# Designing a nanobody against a DUF4242 domain-containing protein

Target, a bacterial DUF4242 domain-containing protein: MAGPGHVGRTDVAALERFLAESAAAAPSQYAFVRRGRVMCFYADSAVALEVGARCFPDREFSVIDIHARKVVLPH

Starting nanobody, numbered sequentially: QVQLQESGGGLVQAGGSLRLSCAASGSTSNIKIMGWYRQAPGKLRELVAAIFDDGYLLYADSVKGRFTISRDNAKNTVYLQMNSLKAEDTAVYYCNAKEIIDGYMGDYWGQGTQVTVSS

Here is the predicted structure of the unmutated complex.
């Protein structure tokens, strides 16, 4: 069993770079990140997880709490 | 390229109804999800309702039972029927389309339409 793993750590790093390069505050509470790219933002992590699970069967995505810099794990 | 055109916003009294429409045009074959987001002043943009290409529906808890999303596939148009409107539904409503190409998700946004619910 592995925790967030390499994919999650890569996605957190991608988010941190995106935020460092952006002049504007993050547009929402949660970031949807896949394959090292910040793709969109959600106010509700459950919504983000549902969209990800339905759109990406490989489950290679992270929903990241922007303030905590932590991957949200599905329950 | 996808363009989204919203219509149907306006001023309505609490308890009333509105129907929003969003027509998608352009290269629409890779659109996986269409739906509606809203943003009130000082708040984050939030999902209201979405419809997936397979017909699955997703609603924010705050609108379940009052709002209904539907789609006319022939016209690439989605509708949001908003019933039993409340003051807290006041917001700019944005049409959204999510495209998935080669494993990446992209967004298209409409210009937004104001919905104002008065007491």
């Amino acid at each position: 069993m592995a925790g967030p793993g390499h994919v999650g750590r890569t996605d957190v790093a991608a988010l941190e770079r995106f935020l460092a390069e952006s002049a504007a505050a993050a547009p929402s509470q949660y970031a949807f990140v896949r394959r090292g790219r910040v793709m969109c933002f959600y106010a509700d992590s459950a919504v983000a997880l549902e969209v990800g699970a339905r759109c990406f069967p490989d489950r290679e995505f992270s929903v990241i709490d922007i303030h905590a810099r932590k991957v949200v794990l599905p329950h | 390229q996808v363009q989204l055109q919203e219509s149907g916003g306006g001023l309505v009294q609490a308890g009333g109804s509105l129907r929003l429409s969003c027509a998608a045009s352009g290269s629409t074959s890779n659109i996986k999800i269409m739906g509606w987001y809203r943003q009130a002043p000082g708040k984050l943009r939030e999902l209201v309702a979405a419809i997936f290409d397979d017909g699955y529906l997703l609603y924010a808890d705050s609108v379940k039972g009052r709002f209904t999303i539907s789609r006319d596939n022939a016209k690439n148009t989605v509708y949001l029927q908003m019933n039993s409107l409340k003051a807290e539904d006041t917001a700019v409503y944005y049409c959204n389309a999510k495209e998935i190409i080669d494993g990446y998700m992209g967004d298209y946004w409409g210009q937004g339409t104001q919905v104002t619910v008065s007491s």

All structures here were computed, and the binding outcomes are predictions drawn from them, not measurements.

## CDR2 and the flanks of CDR3

Trial 1 changed Y to E at position 56 (CDR2), K to I at 98 and D to M at 107 (both CDR3). Y56 had hydrogen-bonded to target E50 and leaned on target R54, while K98 grazed target C40 and Y42, and D107 grazed target M39 and C40. The variant was predicted to be a far worse binder than the parent, the best design so far. No reliable pose emerged, perhaps partly because E56 would repel target E50.

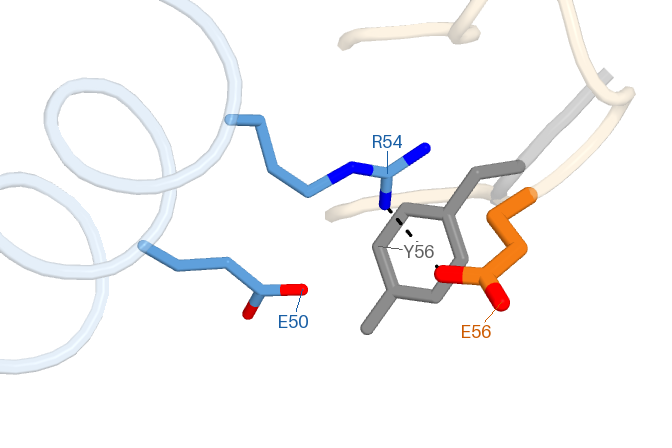
Y to E at position 56 near target E50 and R54, with the old side chain gray, the new one orange and target residues blue. Dashes in these pictures mark polar contacts in a single prediction; the discussion ignores those that don't recur across predictions.

Trial 2 changed D to R at position 53 (CDR2), which had no stable contact, and K to Q at the lightly engaged 98. The variant was predicted to perform on par with the parent, which was kept. Q98 hydrogen-bonded to target Y42, and binder I33 and M105 reached target V51, without evident benefit.

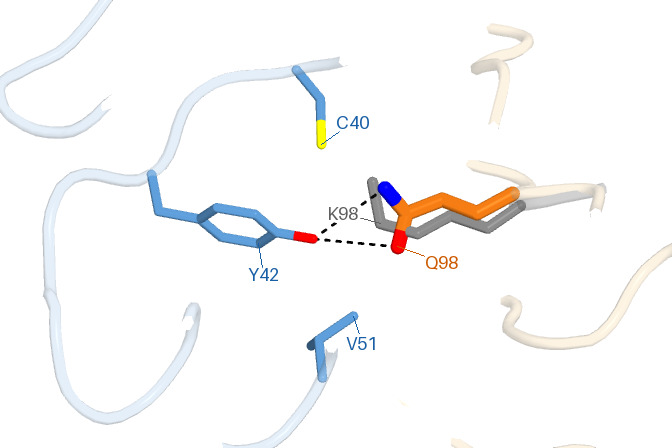
K to Q at position 98, with target C40, Y42 and V51.

Trial 3 paired K to Q at position 98 with N to S at 30, a CDR1 site lacking steady contacts. Predicted recognition of the target was intact, and the parent stayed. The hydrogen bond to target Y42 returned, suggesting that glutamine was a fair substitute for lysine but no improvement.

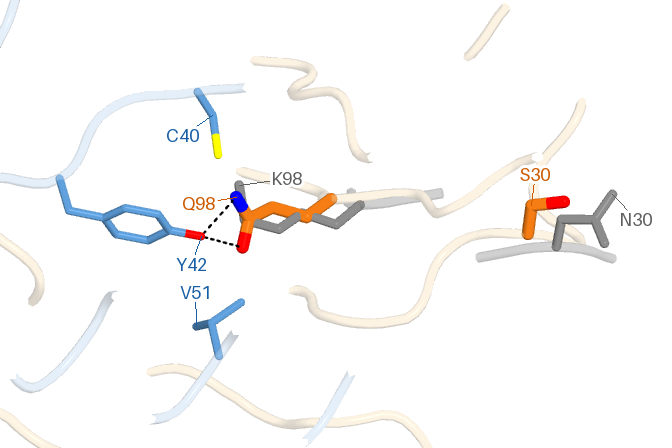
K to Q at position 98 and N to S at 30, with target C40, Y42 and V51.

## The CDR3 tip and position 56

Trial 4 changed Y to W at position 56, I to M at 100 and G to D at 103. Y56 had bonded to target E50, I100 had rested against target C55 and F56, and the G103 backbone had hydrogen-bonded to target R34. The variant was modelled as a far worse binder and could not be placed confidently. Tryptophan lacks tyrosine's hydroxyl, and any side chain at 103 might strain the loop.

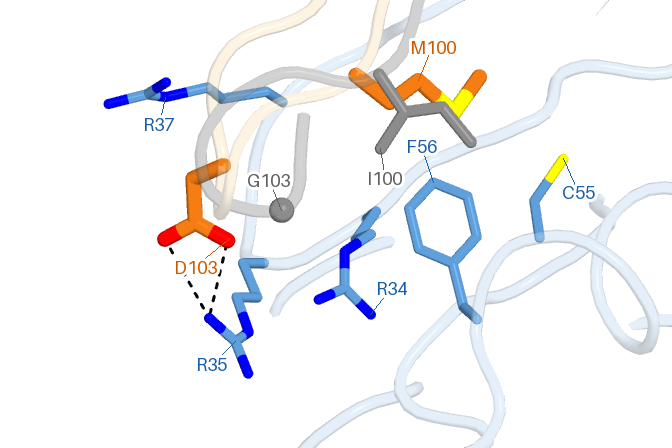
G to D at position 103 and I to M at 100, with target R34, R35, R37, C55 and F56.

Trial 5 changed Y to W at position 56 and G to S at 103, the partners of target E50 and R34. Computed performance fell far below the parent's, with no dependable pose. Even with I100 retained and a small residue at 103, the pair was not tolerated.

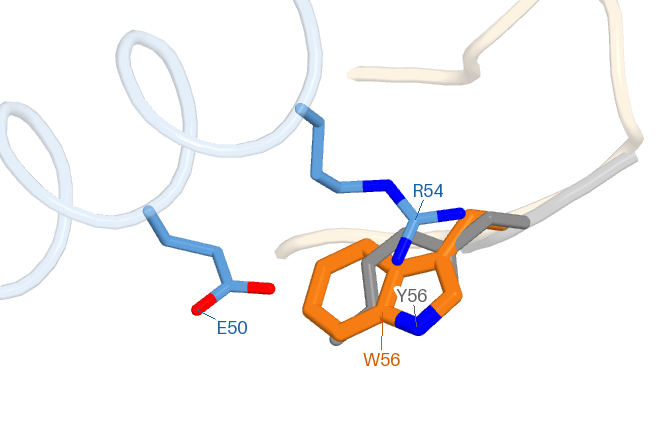
Y to W at position 56, with target E50 and R54.

## CDR1

Trial 6 changed K to Q at position 32, I to V at 33 and D to R at 53. K32 had brushed target R54 and C55, I33 had lain against C55, and D53 had no steady partner. Predicted recognition was far better, and this variant became the parent.

Q32 and R53 made no stable contacts, and V33 only grazed target C55. Elsewhere, binder K98 settled against target Y42 and V51 and binder D107 against target C40, while binder M105 left target F32. Trimming CDR1 and removing a positive charge near target R54 may have let CDR3 seat more closely, though no change was isolated.

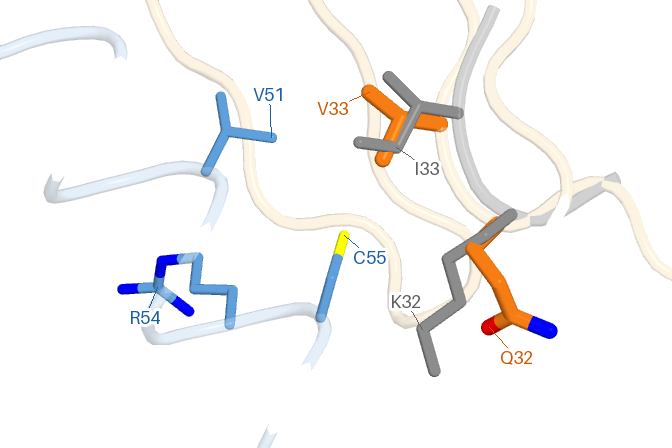
I to V at position 33 and K to Q at 32, with target V51, R54 and C55.

## Where CDR2 and CDR3 meet the target

Trial 7 changed Y to W at position 56, G to F at 103 and M to I at 105. The first two had bonded to target E50 and R34, and M105 had nestled among target M39, C55 and F56. The variant was predicted to be a far worse binder, with no convincing pose. Branched isoleucine may have fitted poorly where flexible methionine had reached, although the other changes could suffice.

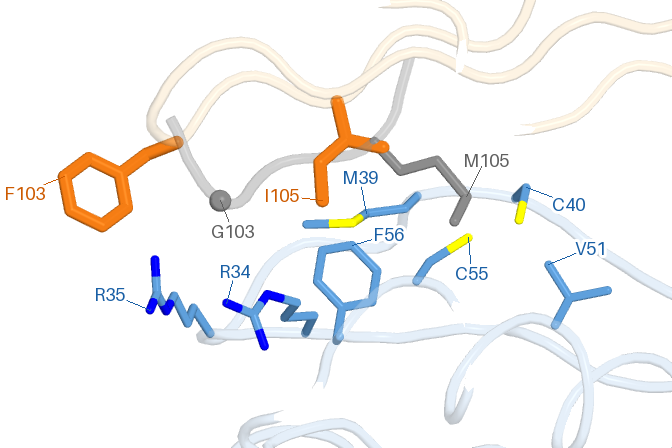
M to I at position 105 and G to F at 103, overlaid on the parent's pose, with target R34, M39, C55 and F56.

Trial 8 changed Y to D at position 56, L to S at 58 and Y to L at 104. Y56 and L58 had both met target E50, and Y104 had lain across target R35, R37 and M39. Predicted performance dropped far below the parent's, and the placement was uncertain. Shrinking all three plausibly removed too much contact surface.

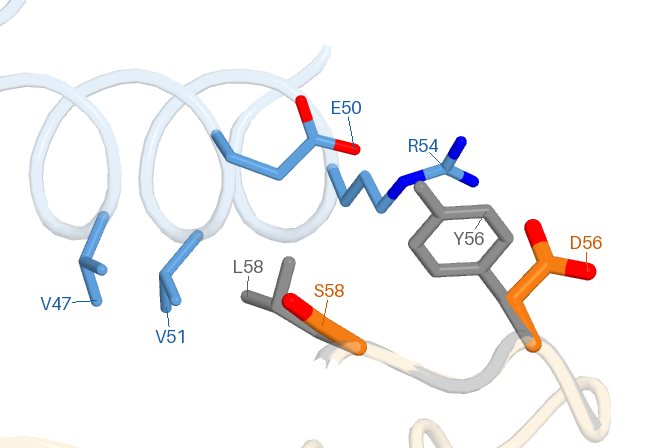
Y to D at position 56 and L to S at 58, overlaid on the parent's pose, with target V47, E50, V51 and R54.

Trial 9 changed T to I at position 28 (CDR1), which had no lasting contact, and D to Q at 107, which had touched target C40. Modelled recognition was intact, and the parent was retained. Q107 only skimmed C40, so neither a snug contact nor a negative charge seemed essential there.

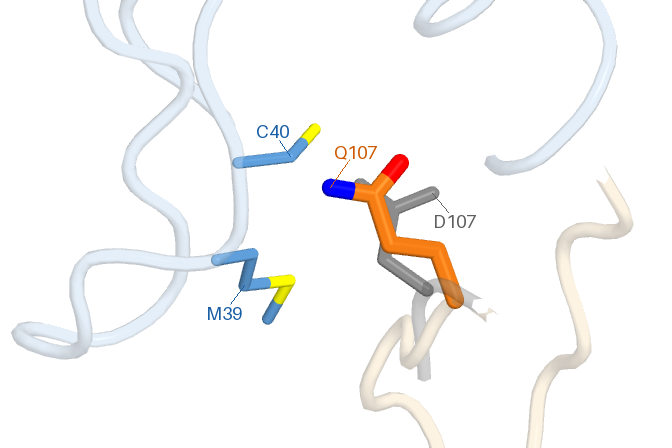
D to Q at position 107, with target M39 and C40.

Trial 10 changed Y to H at position 56 and G to R at 103, again the partners of target E50 and R34. The variant was computed to be a far worse binder and found no reliable pose. Histidine may have been too short to reach E50, and arginine would have faced an arginine-rich stretch of the target.

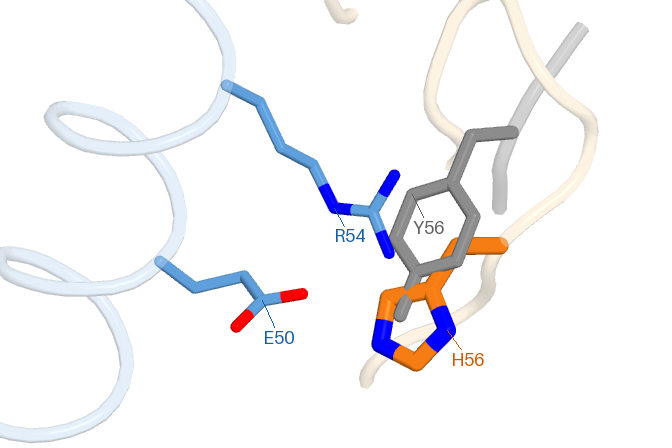
Y to H at position 56, with target E50 and R54.

## Position 104 and the target's arginines

Trial 11 changed Q back to K at position 32, K to H at 98 and Y to F at 104. Q32 had no steady partner, K98 had touched target Y42 and V51, and Y104 had covered target R35, R37 and M39. The variant was predicted to perform far worse than the parent.

The pose shifted: K32 met target C55, H98 kept only target Y42, and F104 had no stable contact. Binder Y56 lost its bond to target E50, and framework L44 left target S28 and A43. New contacts, including binder Y37 with target A43, apparently did not compensate.

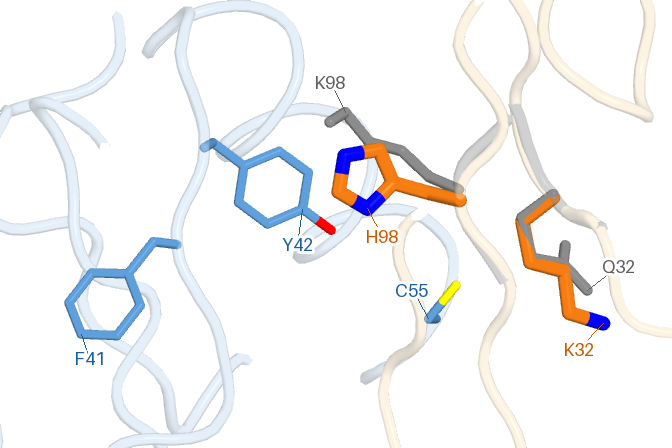
K to H at position 98 and Q to K at 32, with the parent overlaid on the new pose beside target F41, Y42 and C55.

Trial 12 changed L to F at position 58, beside target E50, and Y to F at 104, on the target's arginines. Predicted recognition was far poorer, with no trustworthy pose. This second setback with F104 suggested that the hydroxyl mattered, though a ring at 58 might also have crowded the interface.

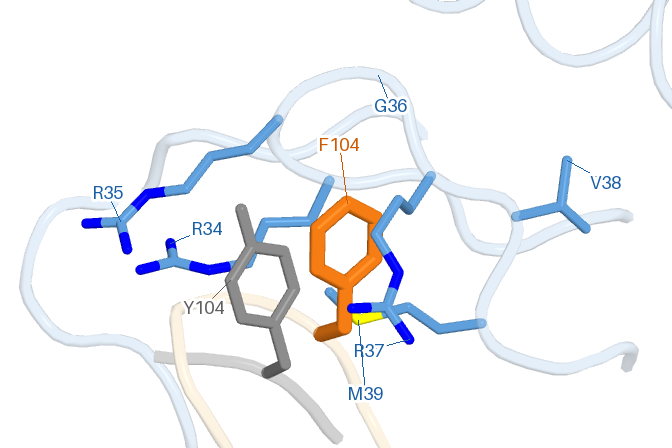
Y to F at position 104, overlaid on the parent's pose, with target R35, R37 and M39.

Trial 13 changed Y to W at position 56, Y to F at 104 and M to L at 105, which had engaged target E50, the arginines and the M39–C55–F56 patch respectively. The variant was expected to be a far worse binder, and its position was unresolved. Substitutions that looked conservative had still removed both tyrosine hydroxyls.

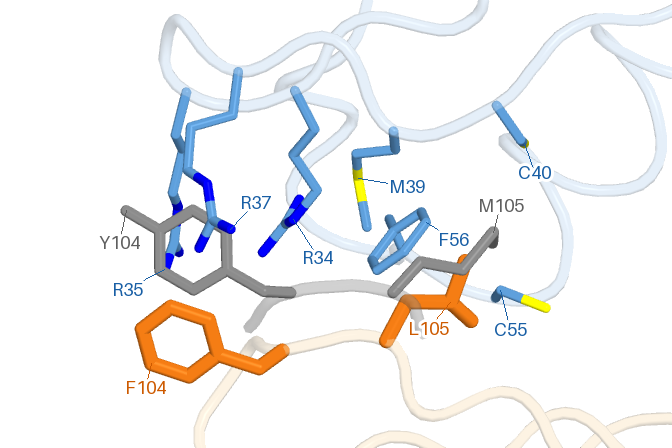
M to L at position 105 and Y to F at 104, with target R35, R37, M39, C55 and F56.

## The patch around target C55 and F56

Trial 14 changed D to L at position 54 (CDR2), I to Y at 100 and Y to D at 104. Binder D54 had grazed target R54, I100 had touched target C55 and F56, and Y104 had covered the arginines. Modelled performance was far worse than the parent's, without a credible pose. Aspartate's charge might suit arginines, but it could hardly replace a ring's broad surface, and Y100 may have been too bulky.

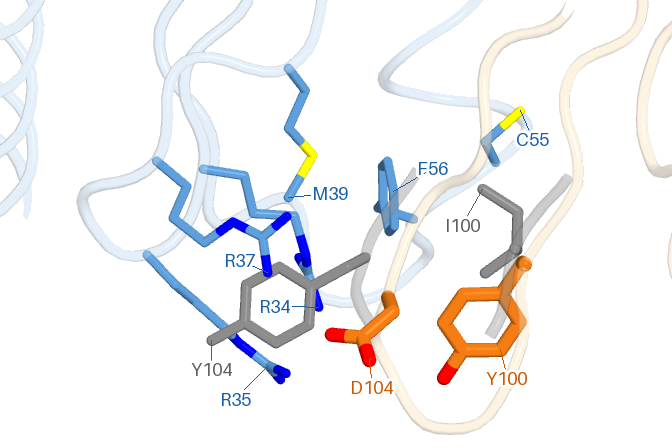
I to Y at position 100 and Y to D at 104, overlaid on the parent's pose, with target R35, R37, C55 and F56.

Trial 15 changed I to T at position 100, against target C55 and F56, and D to N at 107, against target C40. Predicted recognition was better, and this variant became the parent. Both new residues kept those contacts, and framework Y37 gained one with target Y42. Similar shapes with altered polarity may have eased the fit, but the contacts did not show which change helped.

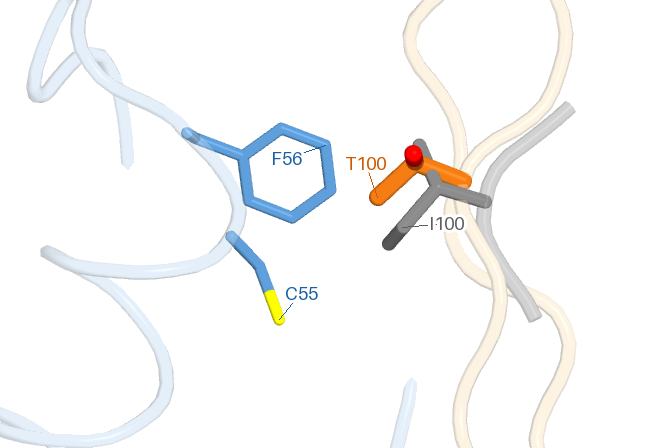
I to T at position 100, with target C55 and F56.

Trial 16 changed Y to W at position 56, K to R at 98 and N to F at 107. These had met target E50, target Y42 and V51, and target C40 respectively. The variant was predicted to be a far worse binder, with no settled pose. Added bulk may have prevented close approach, though W56 had also accompanied earlier losses.

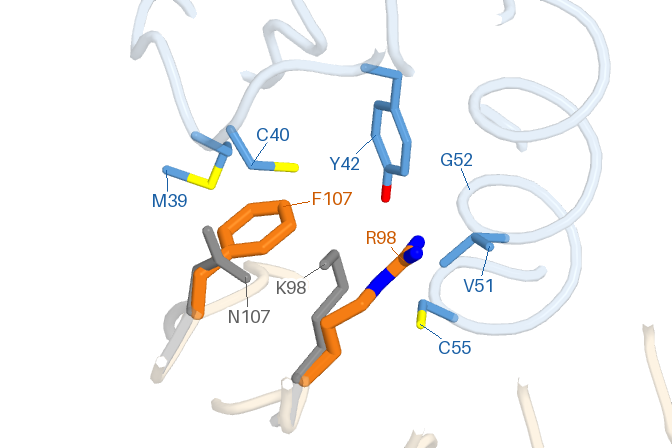
K to R at position 98 and N to F at 107, overlaid on the parent's pose, with target C40, Y42 and V51.

## The hydrogen bonds to target E50 and R34

Trial 17 changed Y to K at position 56 and G to S at 103, the residues making these two bonds. Computed performance was far below the parent's, and no clear pose formed. Lysine could in principle pair with target E50, but it lacked a ring to lay against target R54, and S103 remained a suspect.

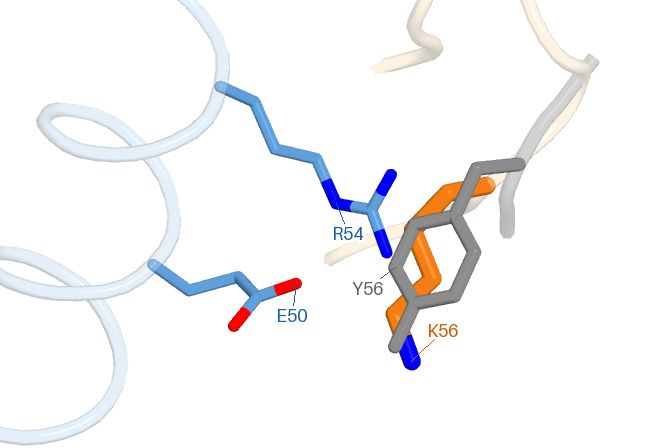
Y to K at position 56, with target E50 and R54.

Trial 18 changed T to V at position 100, Y to D at 104 and M to I at 105. T100 and M105 had shared target C55 and F56, while Y104 had covered target R35, R37 and M39. Predicted recognition was far poorer, with no secure placement. Since both isoleucine and threonine had served at 100, valine seemed the least likely cause.

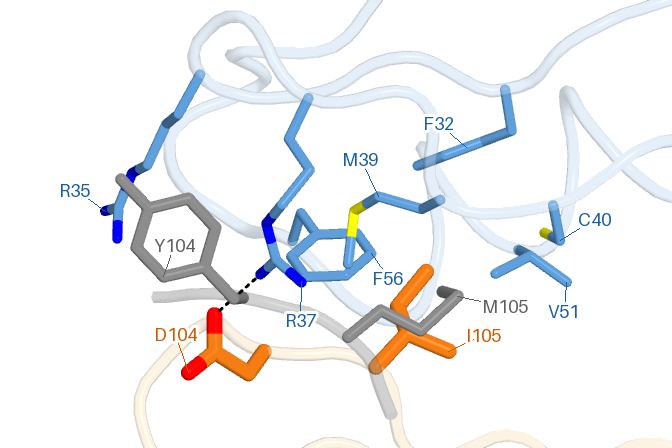
M to I at position 105 and Y to D at 104, with target R35, R37, M39 and F56.

Trial 19 changed T to E at position 100, against target C55 and F56, and G to Q at 103, bonded to target R34. The variant was modelled as a far worse binder and lacked a reliable pose, even with Y56 intact. A charge on a nonpolar patch or the loss of glycine's backbone freedom could explain this.

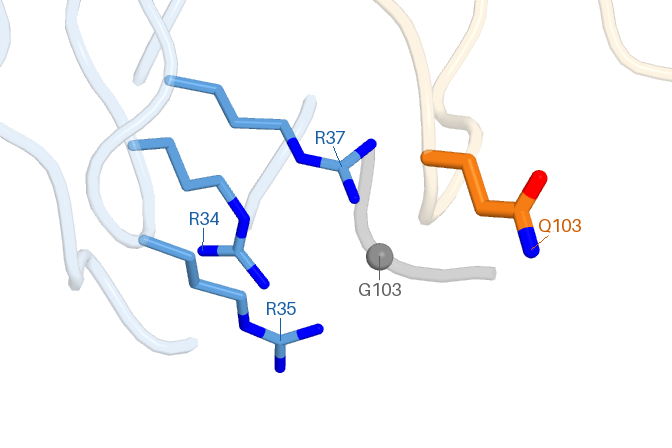
G to Q at position 103, overlaid on the parent's pose, with target R34, R35 and R37.

## What the target wants from a binder

The best design came from trial 15 and carried Q32, V33, R53, T100 and N107. It was predicted to bind far better than the start, with a moderately confident interface.

Final sequence: QVQLQESGGGLVQAGGSLRLSCAASGSTSNIQVMGWYRQAPGKLRELVAAIFRDGYLLYADSVKGRFTISRDNAKNTVYLQMNSLKAEDTAVYYCNAKETIDGYMGNYWGQGTQVTVSS

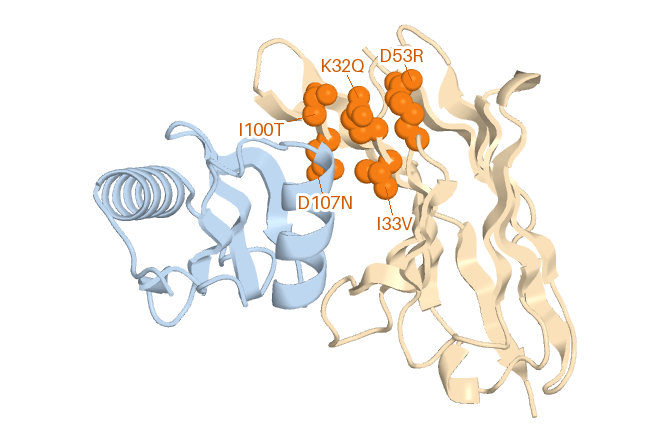
The final complex, with the target pale blue, the binder pale orange and side chains that differ from the start as orange spheres.

On the target's helical surface, the predictions favored binder Y56 bonding to target E50 and leaning on target R54. It was supported by binder L58 on E50, F52 on target V51 and R54, and a salt bridge from binder D54 to target R54. Framework Y37, L44 and L47 extended the contact to target Y42, A43, S28 and V47.

In CDR3, they favored glycine at 103 for the backbone bond to target R34, tyrosine at 104 across target R35, R37 and M39, and flexible methionine at 105 among target M39, C55 and F56. Lysine or glutamine suited 98, compact threonine suited 100, and a modest polar residue suited 107. The largest predicted gain came with smaller, neutral residues at 32 and 33, alongside R53.

The predictions argued against replacing binder Y56, G103, Y104 or M105, even conservatively, and against bulky rings at 100 or 107. Each such variant carried several changes, so these cautions remain inferences about the individual positions.